The starting design was an antibody Fv modelled against YcnE, a putative monooxygenase from Bacillus. It sat across a helical stretch of the target and the loop and strand that follow it. All structures and binding effects described here were predicted by computation, and none was measured in a laboratory.

Target sequence: MIVLQAYIKVKPEKREEFLSEAQSLVQHSRAEEGNAQYDLFEKVGEENTFVMLEKWKDEAAMKFHNETAHFQGFVAKGKELLSAPLDVVRTELSE

Starting design: VH: QITLKESGPTLVKPTQTLTLTCTFSGFSKSTTNIDISWIRQPPGKALEWLASILPMILELYNPSLKSRLTVTKDTSKNQVVLTMTNMDPVDTATYYCARIDLFDLDYWGQGTLVTVSS VL: DIQMTQSPSSLSTSVGDRVTITCRASQDISDLVAWYQQKPGKAPKLLIYDASTLQSGVASRFSGSGSGTDFTFTISSLQPEDVATYFCQQDKSLHFTFGQGTKLEIK

Predicted structure:
Amino acid sequence: MIVLQAYIKVKPEKREEFLSEAQSLVQHSRAEEGNAQYDLFEKVGEENTFVMLEKWKDEAAMKFHNETAHFQGFVAKGKELLSAPLDVVRTELSE
Amino acid sequence: QITLKESGPTLVKPTQTLTLTCTFSGFSKSTTNIDISWIRQPPGKALEWLASILPMILELYNPSLKSRLTVTKDTSKNQVVLTMTNMDPVDTATYYCARIDLFDLDYWGQGTLVTVSS
Amino acid sequence: DIQMTQSPSSLSTSVGDRVTITCRASQDISDLVAWYQQKPGKAPKLLIYDASTLQSGVASRFSGSGSGTDFTFTISSLQPEDVATYFCQQDKSLHFTFGQGTKLEIK
Repeated sequence: MIVLQAYIKVKPEKREEFLSEAQSLVQHSRAEEGNAQYDLFEKVGEENTFVMLEKWKDEAAMKFHNETAHFQGFVAKGKELLSAPLDVVRTELSE
Repeated sequence: QITLKESGPTLVKPTQTLTLTCTFSGFSKSTTNIDISWIRQPPGKALEWLASILPMILELYNPSLKSRLTVTKDTSKNQVVLTMTNMDPVDTATYYCARIDLFDLDYWGQGTLVTVSS
Repeated sequence: DIQMTQSPSSLSTSVGDRVTITCRASQDISDLVAWYQQKPGKAPKLLIYDASTLQSGVASRFSGSGSGTDFTFTISSLQPEDVATYFCQQDKSLHFTFGQGTKLEIK
């Protein structure tokens, strides 16, 4: 099991567009067979700072996700929506 | 002081595999989150994007070259490694690594010229 | 892939002259274009991103404009140290593509 925490900083003027795009990403990512969790949270007290909490069965599931149109499409919009590059923390869990 | 430096062989024979290493330093962030692109430039020709490695394991490849390319990151050594198989004289170029910051290539290594000839 | 067509391929002009270089994208890329300067034997240097935003530390004589498919890079008054090859890059797609470059020389 692989856990990802993707920290996301969003341009204030792009907040609503970001939330719309992220909602679509979450929906499609949860439909992937290898996905165990895909949830977006906002940091209380720090508007437009988010974390995507993701759980993947294995490395192959993550590689499949990285090649999907919904993930690739979201990453491609990062230039327009984000105020900083993604900050990703990876943790591997023993079964 | 952000720095990137390419290292590897400068002369390769046709059909051999090229391995280039990008060593980076001076970043304030964790090295697991340093995004690197490989770009090449044949003498007198346009720049061509080869591959990128984004946070963790997100690997992106130029579709025309994807079957020949592998990019990996070793965070313990502050290194990104490019491997390109089945080299041909047409692959003679200066090879650069560059940092991606929100899709812009803001810091580049000095480049290394790789000549492919018998 | 998004193709970037740059013109002219080379340009020879005088110190103090205004220089204009253009790029055309094969599809709408909004303002998602960057401009680079590459001096002989050196790595490229980012000058402009998001079509018109100057990178920190870049001289104010450099500017960019455009949106959609047509983009312009301008040097308001050419200096001797501006002899270089200039090229555009689209960054709308994760599959980066570059213009073929414009070699700028002084007469």

The prefixes H: and L: mark the antibody's heavy and light chains, and residues without a prefix belong to the target. Numbering is sequential along each chain and follows no antibody scheme.

In the starting model, H:Asp104, L:Asp50 and L:Asp91 formed salt bridges with Lys79, while H:Phe103, L:Leu32 and L:Leu94 lay against the helix that carries it. H:Leu102 reached the loop at Ala84 and Pro85, and H:Asn33 hydrogen-bonded to the strand at Asp87 and Val88. CDR-H2 spanned Met62, Lys63, Asn66, Phe71 and Val88. Each variant was made from the current lead, initially this design, and compared with it.

## Variant 1: L:Asp91 to Thr

In CDR-L3, L:Asp91 formed a salt bridge with Lys79. With threonine in its place, the variant ranked higher and became the current lead.

L:Thr91 only grazed Lys79, and H:Leu102 gained a contact with Ser83. Because the lysine had other acidic partners, this carboxylate may have cost more in desolvation and repulsion than its salt bridge returned.

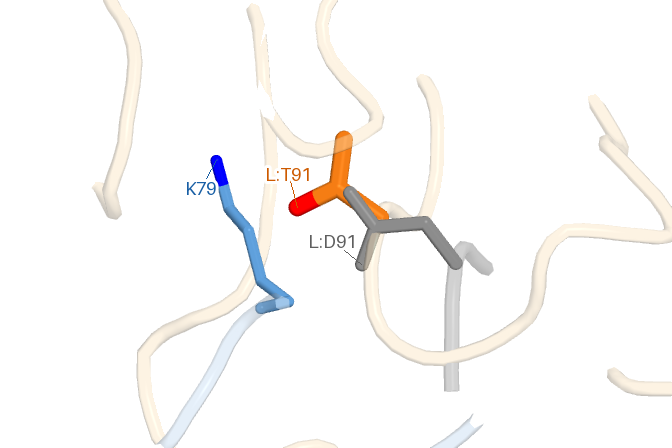
L:Asp91 to Thr beside Lys79, with the old side chain gray, the new one orange and target residues blue, as in all close-ups. Only one of the repeated predictions is pictured each time, with dashes for its possible hydrogen bonds; the text goes by what most predictions agree on, which may be fewer bonds.

## Variant 2: L:Asp50 to Gln

L:Asp50 in CDR-L2, another salt-bridge partner of Lys79, was changed to glutamine. The predicted effect was strongly negative, and the aspartate stayed.

Glutamine found no lasting contact with the target. H:Leu102 lost Leu82 and Ser83, although contacts with Asn66 and Val75 appeared elsewhere. The charge at L:50 probably mattered much more than that at L:91, so salt bridges to the same lysine need not be of equal value.

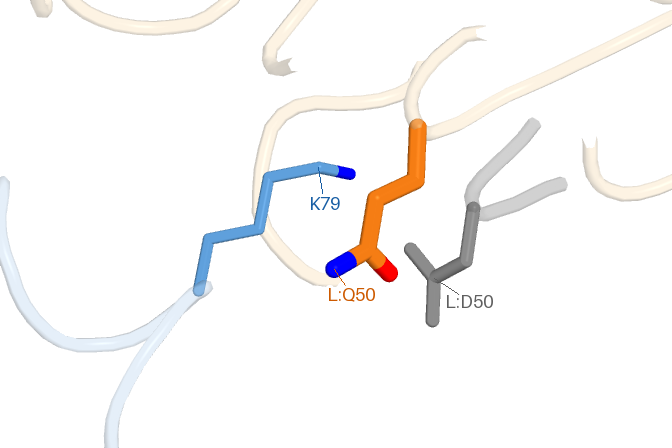
L:Asp50 to Gln, shown with Lys79.

## Variant 3: H:Asp104 to Glu

The CDR-H3 residue H:Asp104 also paired with Lys79. Glutamate, which keeps the charge and adds a methylene group, was predicted to bind worse and was not retained.

The salt bridge survived, but Glu80 lost both its packing against L:Leu32 and a salt bridge that it made with L:Lys92 in the current lead. Fitting in the longer side chain may have disturbed the neighbouring light-chain contacts.

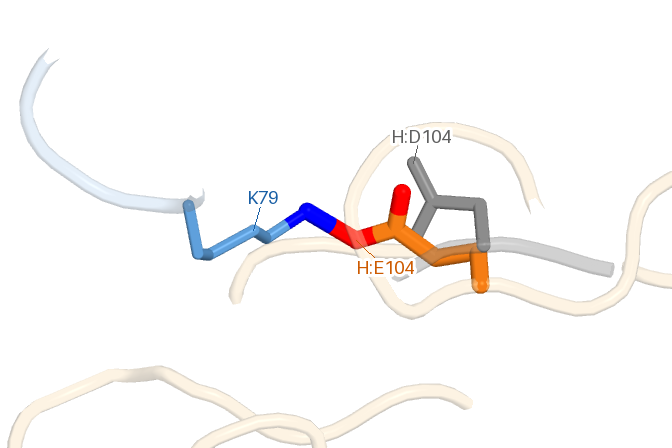
H:Asp104 to Glu, shown with Lys79.

## Variant 4: H:Leu102 to Ile

H:Leu102 in CDR-H3 lay along the loop from Leu82 to Pro85, and its backbone hydrogen-bonded to Lys79. Substituting its isomer isoleucine gave a variant that ranked lower, so leucine remained.

Isoleucine kept the hydrogen bond and most of the packing but no longer reached Leu82. Branching closer to the backbone probably suited the shape of this loop less well.

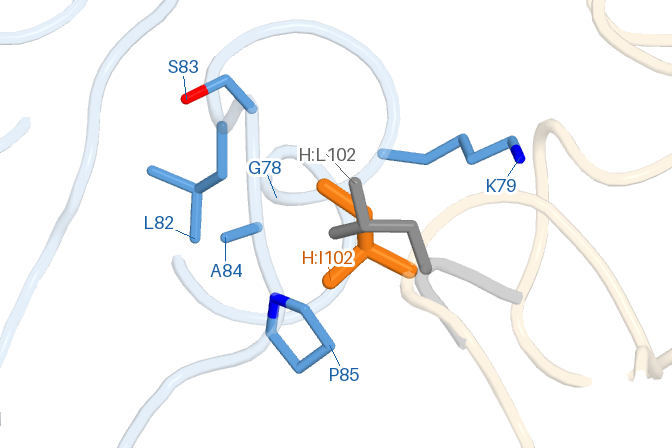
H:Leu102 to Ile, with Gly78, Lys79 and the loop from Leu82 to Pro85.

## Variant 5: H:Met56 to Ala

In CDR-H2, H:Met56 rested against Leu4, Phe71 and Val88 and made a backbone hydrogen bond to Asn66. Trimming it to alanine left the ranking essentially unchanged, and methionine was kept.

Only the hydrogen bond remained. The methionine's hydrophobic packing apparently brought little net benefit, perhaps because holding such a flexible side chain still has its own cost.

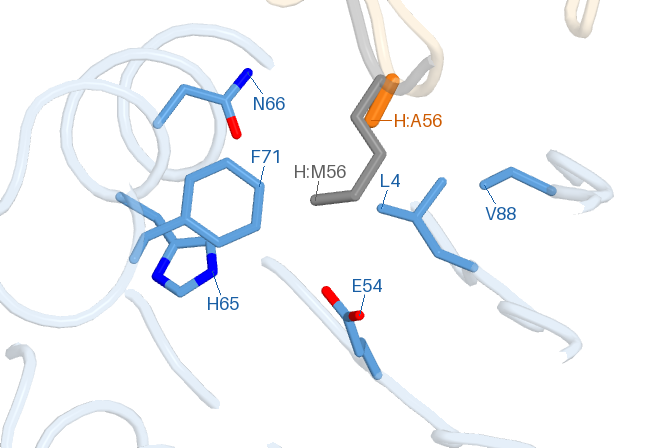
H:Met56 to Ala, with target residues including Leu4, Asn66, Phe71 and Val88.

## Variant 6: H:Phe103 to Gly

H:Phe103 in CDR-H3 leaned on Ala76 and Lys79. Its substitution by glycine was predicted to destabilize the complex and was set aside.

Glycine made no persistent target contact, and the salt bridge between L:Lys92 and Glu80 disappeared. Removing the side chain likely uncovered part of the helix and may also have loosened CDR-H3.

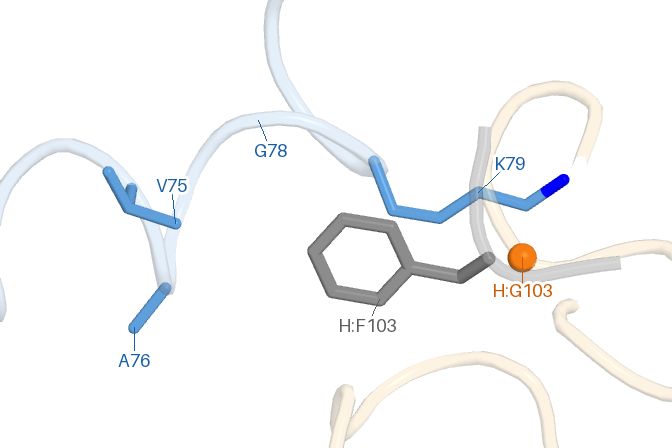
H:Phe103 to Gly, with Val75, Ala76, Gly78 and Lys79.

## Variant 7: H:Asp104 to Leu

Here H:Asp104, still paired with Lys79, was exchanged for leucine, which is similarly branched but nonpolar. The variant ranked lower, leaving the current lead in place.

Leucine merely brushed the lysine, while H:Leu102 lost Leu82 and L:Leu32 lost Glu80. Together with the glutamate result, this suggested that the position needed both a negative charge and a short reach.

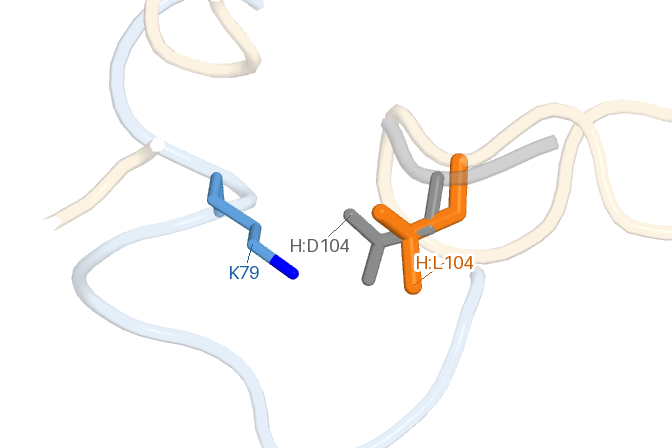
H:Asp104 to Leu, shown with Lys79.

## Variant 8: H:Ser30 to Arg

H:Ser30 in CDR-H1 had only a glancing contact with Asp87. With arginine there, the design was predicted to bind about as well as before, and the substitution was not carried forward.

Arginine settled on neither Asp87 nor any other target residue, though H:Ile57 gained a backbone hydrogen bond to Asn66. At the rim of the interface, the new charge probably stayed in the solvent.

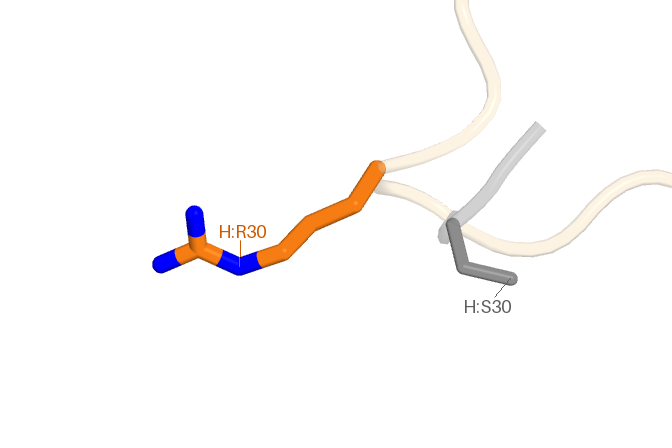
H:Ser30 to Arg, with the old binder laid onto the new pose and no target residue close enough to draw.

## Variant 9: H:Phe103 to Leu

The ring of H:Phe103, lying against Ala76 and Lys79, was replaced by the smaller side chain of leucine. The predicted effect was positive, and this substitution joined L:Thr91 in the current lead.

H:Leu103 still covered Lys79, and L:Leu94 now packed against Gln72, Val75 and Ala76. The H:Leu102 contact with Ser83 and the L:Lys92 salt bridge with Glu80 were lost. Leucine may have let CDR-L3 settle onto the helix while preserving packing that glycine could not supply.

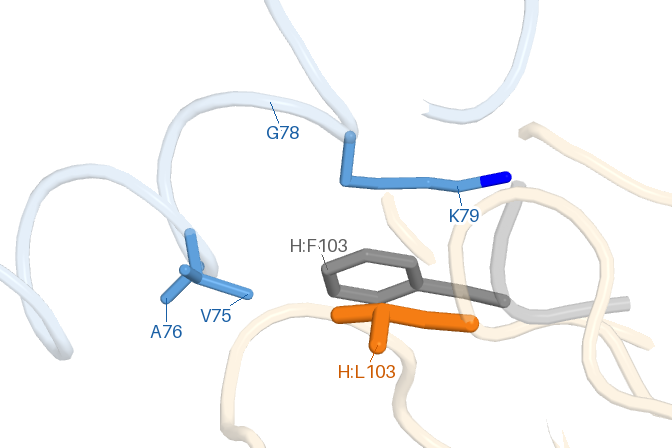
H:Phe103 to Leu, with Val75, Ala76, Gly78 and Lys79.

## Variant 10: H:Leu58 to Trp

H:Leu58 in CDR-H2 sat among Asn66, Phe71, Gln72 and Val75. Enlarging it to tryptophan was predicted to destabilize the complex greatly, so leucine stayed.

Tryptophan touched the same residues, but L:Leu94 came away from Gln72 and Ala76. The bulky indole may have acted as a wedge, holding the helix off the light chain without reaching any new partner.

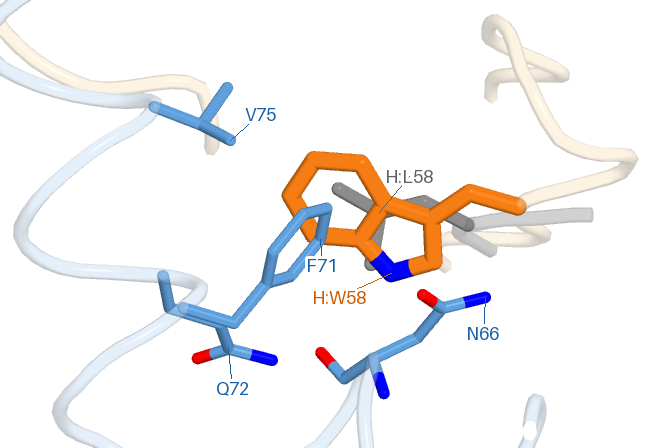
H:Leu58 to Trp, with Asn66, Phe71, Gln72 and Val75.

## Variant 11: H:Leu102 to Trp

In the current lead, H:Leu102 contacted Lys79, Leu82, Ala84 and Pro85. The variant with tryptophan here ranked far lower and was dropped.

Tryptophan kept these contacts and the backbone hydrogen bond and added Gly78, while H:Glu59 gained a salt bridge with Lys63. However, H:Leu103 lost Lys79 and L:Leu94 lost Gln72, so the ring probably displaced its neighbours. As with isoleucine, hydrophobicity seemed insufficient without leucine's shape.

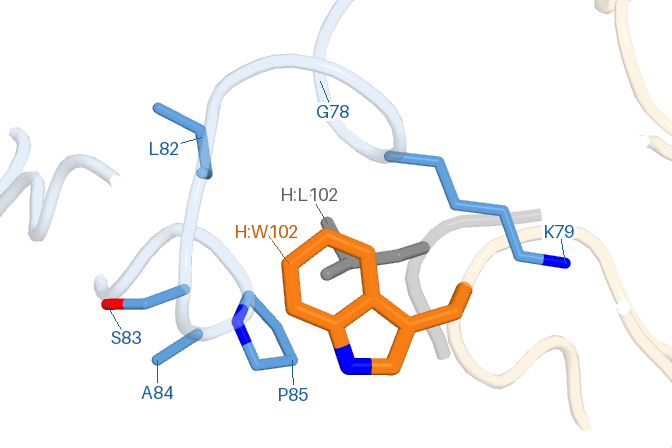
H:Leu102 to Trp, with Gly78, Lys79 and the loop from Leu82 to Pro85.

## Variant 12: H:Ile57 to Asp

By this stage, H:Ile57 in CDR-H2 only skimmed Asn66. Changing it to aspartate gave a variant that was predicted to bind better and became the current lead.

Aspartate touched Asn66 just as lightly, while H:Pro55 lost Val88 and H:Leu58 lost Val75. These contacts did not explain the gain. One possibility is that a polar residue suited a position with so little packing against the target.

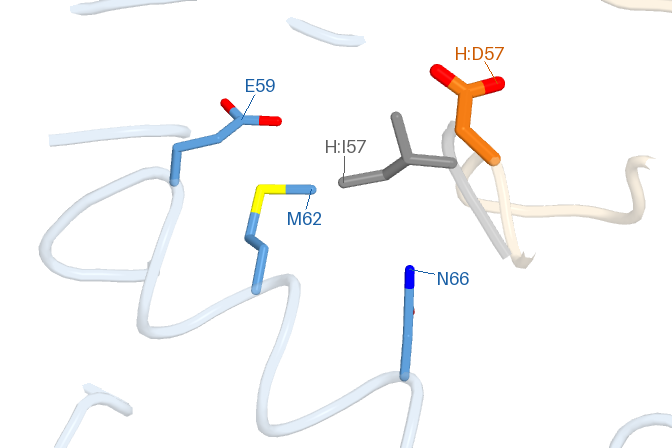
H:Ile57 to Asp, with the target's Glu59, Met62 and Asn66.

## Variant 13: H:Met56 to Asn

H:Met56, still against Leu4, Phe71 and Val88, was changed to the shorter, polar asparagine. The predicted effect was neutral, and the current lead kept methionine.

Asparagine retained the Phe71 contact and the backbone hydrogen bond to Asn66. Methionine, alanine and asparagine all made that bond, suggesting that the backbone mattered more here than the side chain.

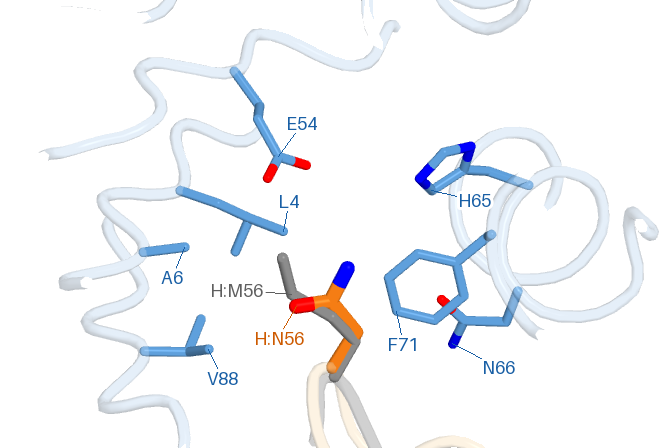
H:Met56 to Asn, with target residues including Leu4, Asn66, Phe71 and Val88.

## Variant 14: H:Pro55 to Phe

H:Pro55 in CDR-H2 rested on Leu86. A phenylalanine variant ranked about level with the current lead and was not adopted.

The ring reached Phe71, Val75, Leu86 and Val88, and packing was added between H:Asn33 and Asp87 and between H:Leu58 and Val75. Meanwhile H:Met56 lost Val88, and H:Leu102 lost its packing against Lys79 and Leu82. The gains and losses plausibly cancelled.

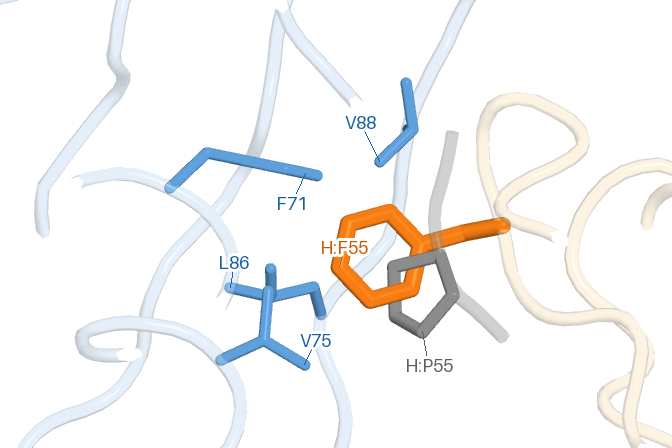
H:Pro55 to Phe, with Phe71, Val75, Leu86 and Val88.

## Variant 15: H:Leu103 to Gly

H:Leu103, which lay against Lys79, was reduced to glycine. This variant was predicted to bind much worse, and leucine was retained.

Glycine again had no stable target contact. H:Leu102 shifted its packing from Lys79 to Ser83, H:Leu58 traded Gln72 for Val75, and L:Leu32 lost Glu80. Both glycine variants pointed to a need for a nonpolar side chain against the hydrocarbon portion of Lys79.

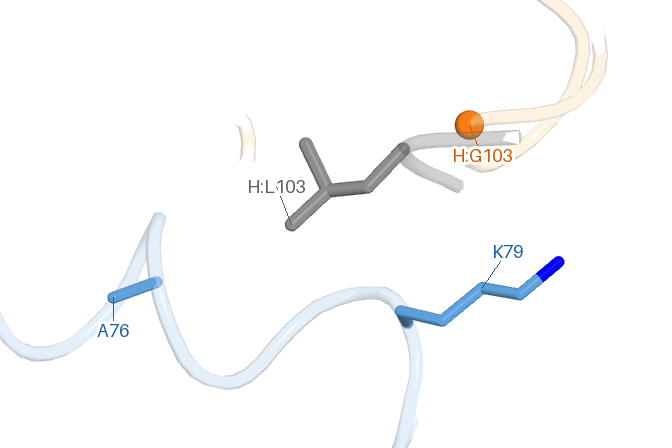
H:Leu103 to Gly, with Ala76 and Lys79.

## Variant 16: H:Asp35 to Trp

H:Asp35 in CDR-H1 made only marginal contact with Pro85. Substituting tryptophan had a strongly negative predicted effect, and the variant was discarded.

Tryptophan brushed Val75, Pro85 and Leu86 without packing firmly. Although H:Asn33 gained packing against Asp87, H:Pro55 lost Leu86, H:Leu58 lost Phe71 and H:Leu102 lost Leu82. H:Asp57 also came close to the like-charged Glu59 of the target. There was probably too little room for the ring, even though the original residue had hardly touched the target.

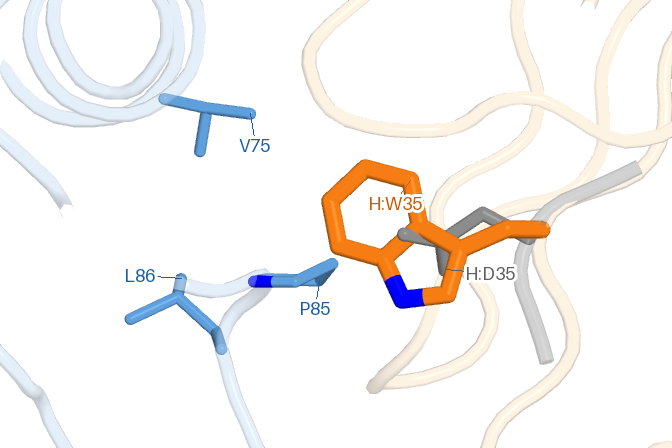
H:Asp35 to Trp, with Val75, Pro85 and Leu86.

## Variant 17: H:Leu60 to Val

H:Leu60 in CDR-H2 just reached Gln72. Shortening it to valine was predicted to neither stabilize nor destabilize the complex appreciably, so leucine stayed.

Valine made no consistent contact with the target, which suggested that the original light touch had contributed little.

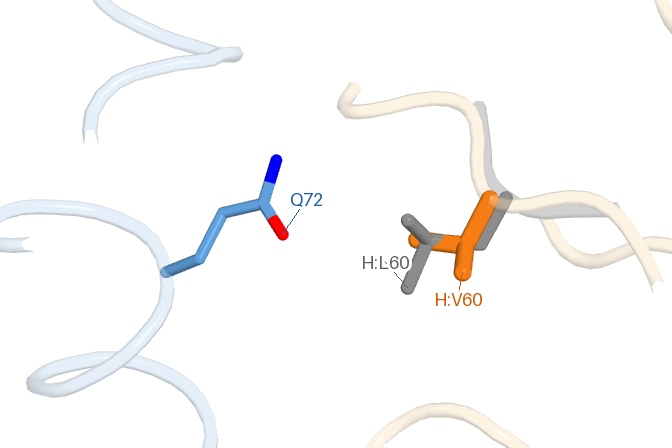
H:Leu60 to Val, shown with Gln72.

## The final design and what the target favors

The best design overall was variant 12, which combined L:Asp91 to Thr, H:Phe103 to Leu and H:Ile57 to Asp. It ranked far higher than the starting design, and its interface was predicted with confidence.

Final design: VH: QITLKESGPTLVKPTQTLTLTCTFSGFSKSTTNIDISWIRQPPGKALEWLASILPMDLELYNPSLKSRLTVTKDTSKNQVVLTMTNMDPVDTATYYCARIDLLDLDYWGQGTLVTVSS VL: DIQMTQSPSSLSTSVGDRVTITCRASQDISDLVAWYQQKPGKAPKLLIYDASTLQSGVASRFSGSGSGTDFTFTISSLQPEDVATYFCQQTKSLHFTFGQGTKLEIK

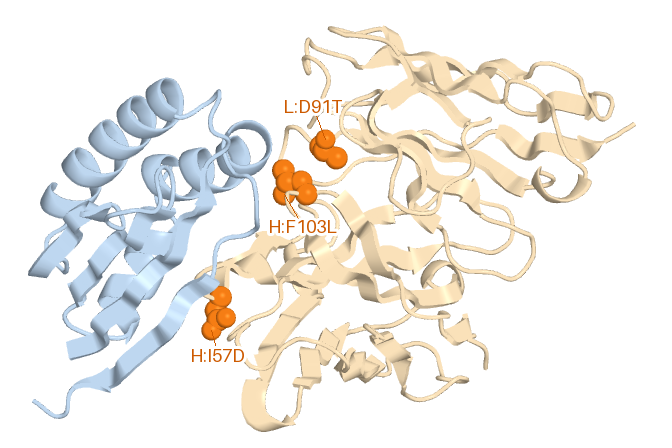
The whole final complex, with the target pale blue, the binder pale orange and the side chains that differ from the start as orange spheres.

The predictions favored a binder organized around Lys79, with aspartates at L:50 and H:104 to meet its charge and a neutral threonine at L:91. Leucine was the preferred residue of those tried at H:103, against the lysine, at H:102, against the loop from Leu82 to Pro85, and at H:58, against Phe71 and Gln72. L:Leu32 and L:Leu94 lined the helix, H:Asp101 met Pro85 and H:Asn33 hydrogen-bonded to the backbone of Val88, although no variant tested these positions.

Aspartate was favored over isoleucine at H:57 for reasons that remained unclear, while the substitutions at H:30, H:55, H:56 and H:60 made little difference. The predictions argued against removing the charge at L:50 or H:104, lengthening H:104, or placing isoleucine at H:102 or glycine at H:103. They also strongly disfavored tryptophan at H:35, H:58 and H:102, where added bulk came with lost packing elsewhere in the interface.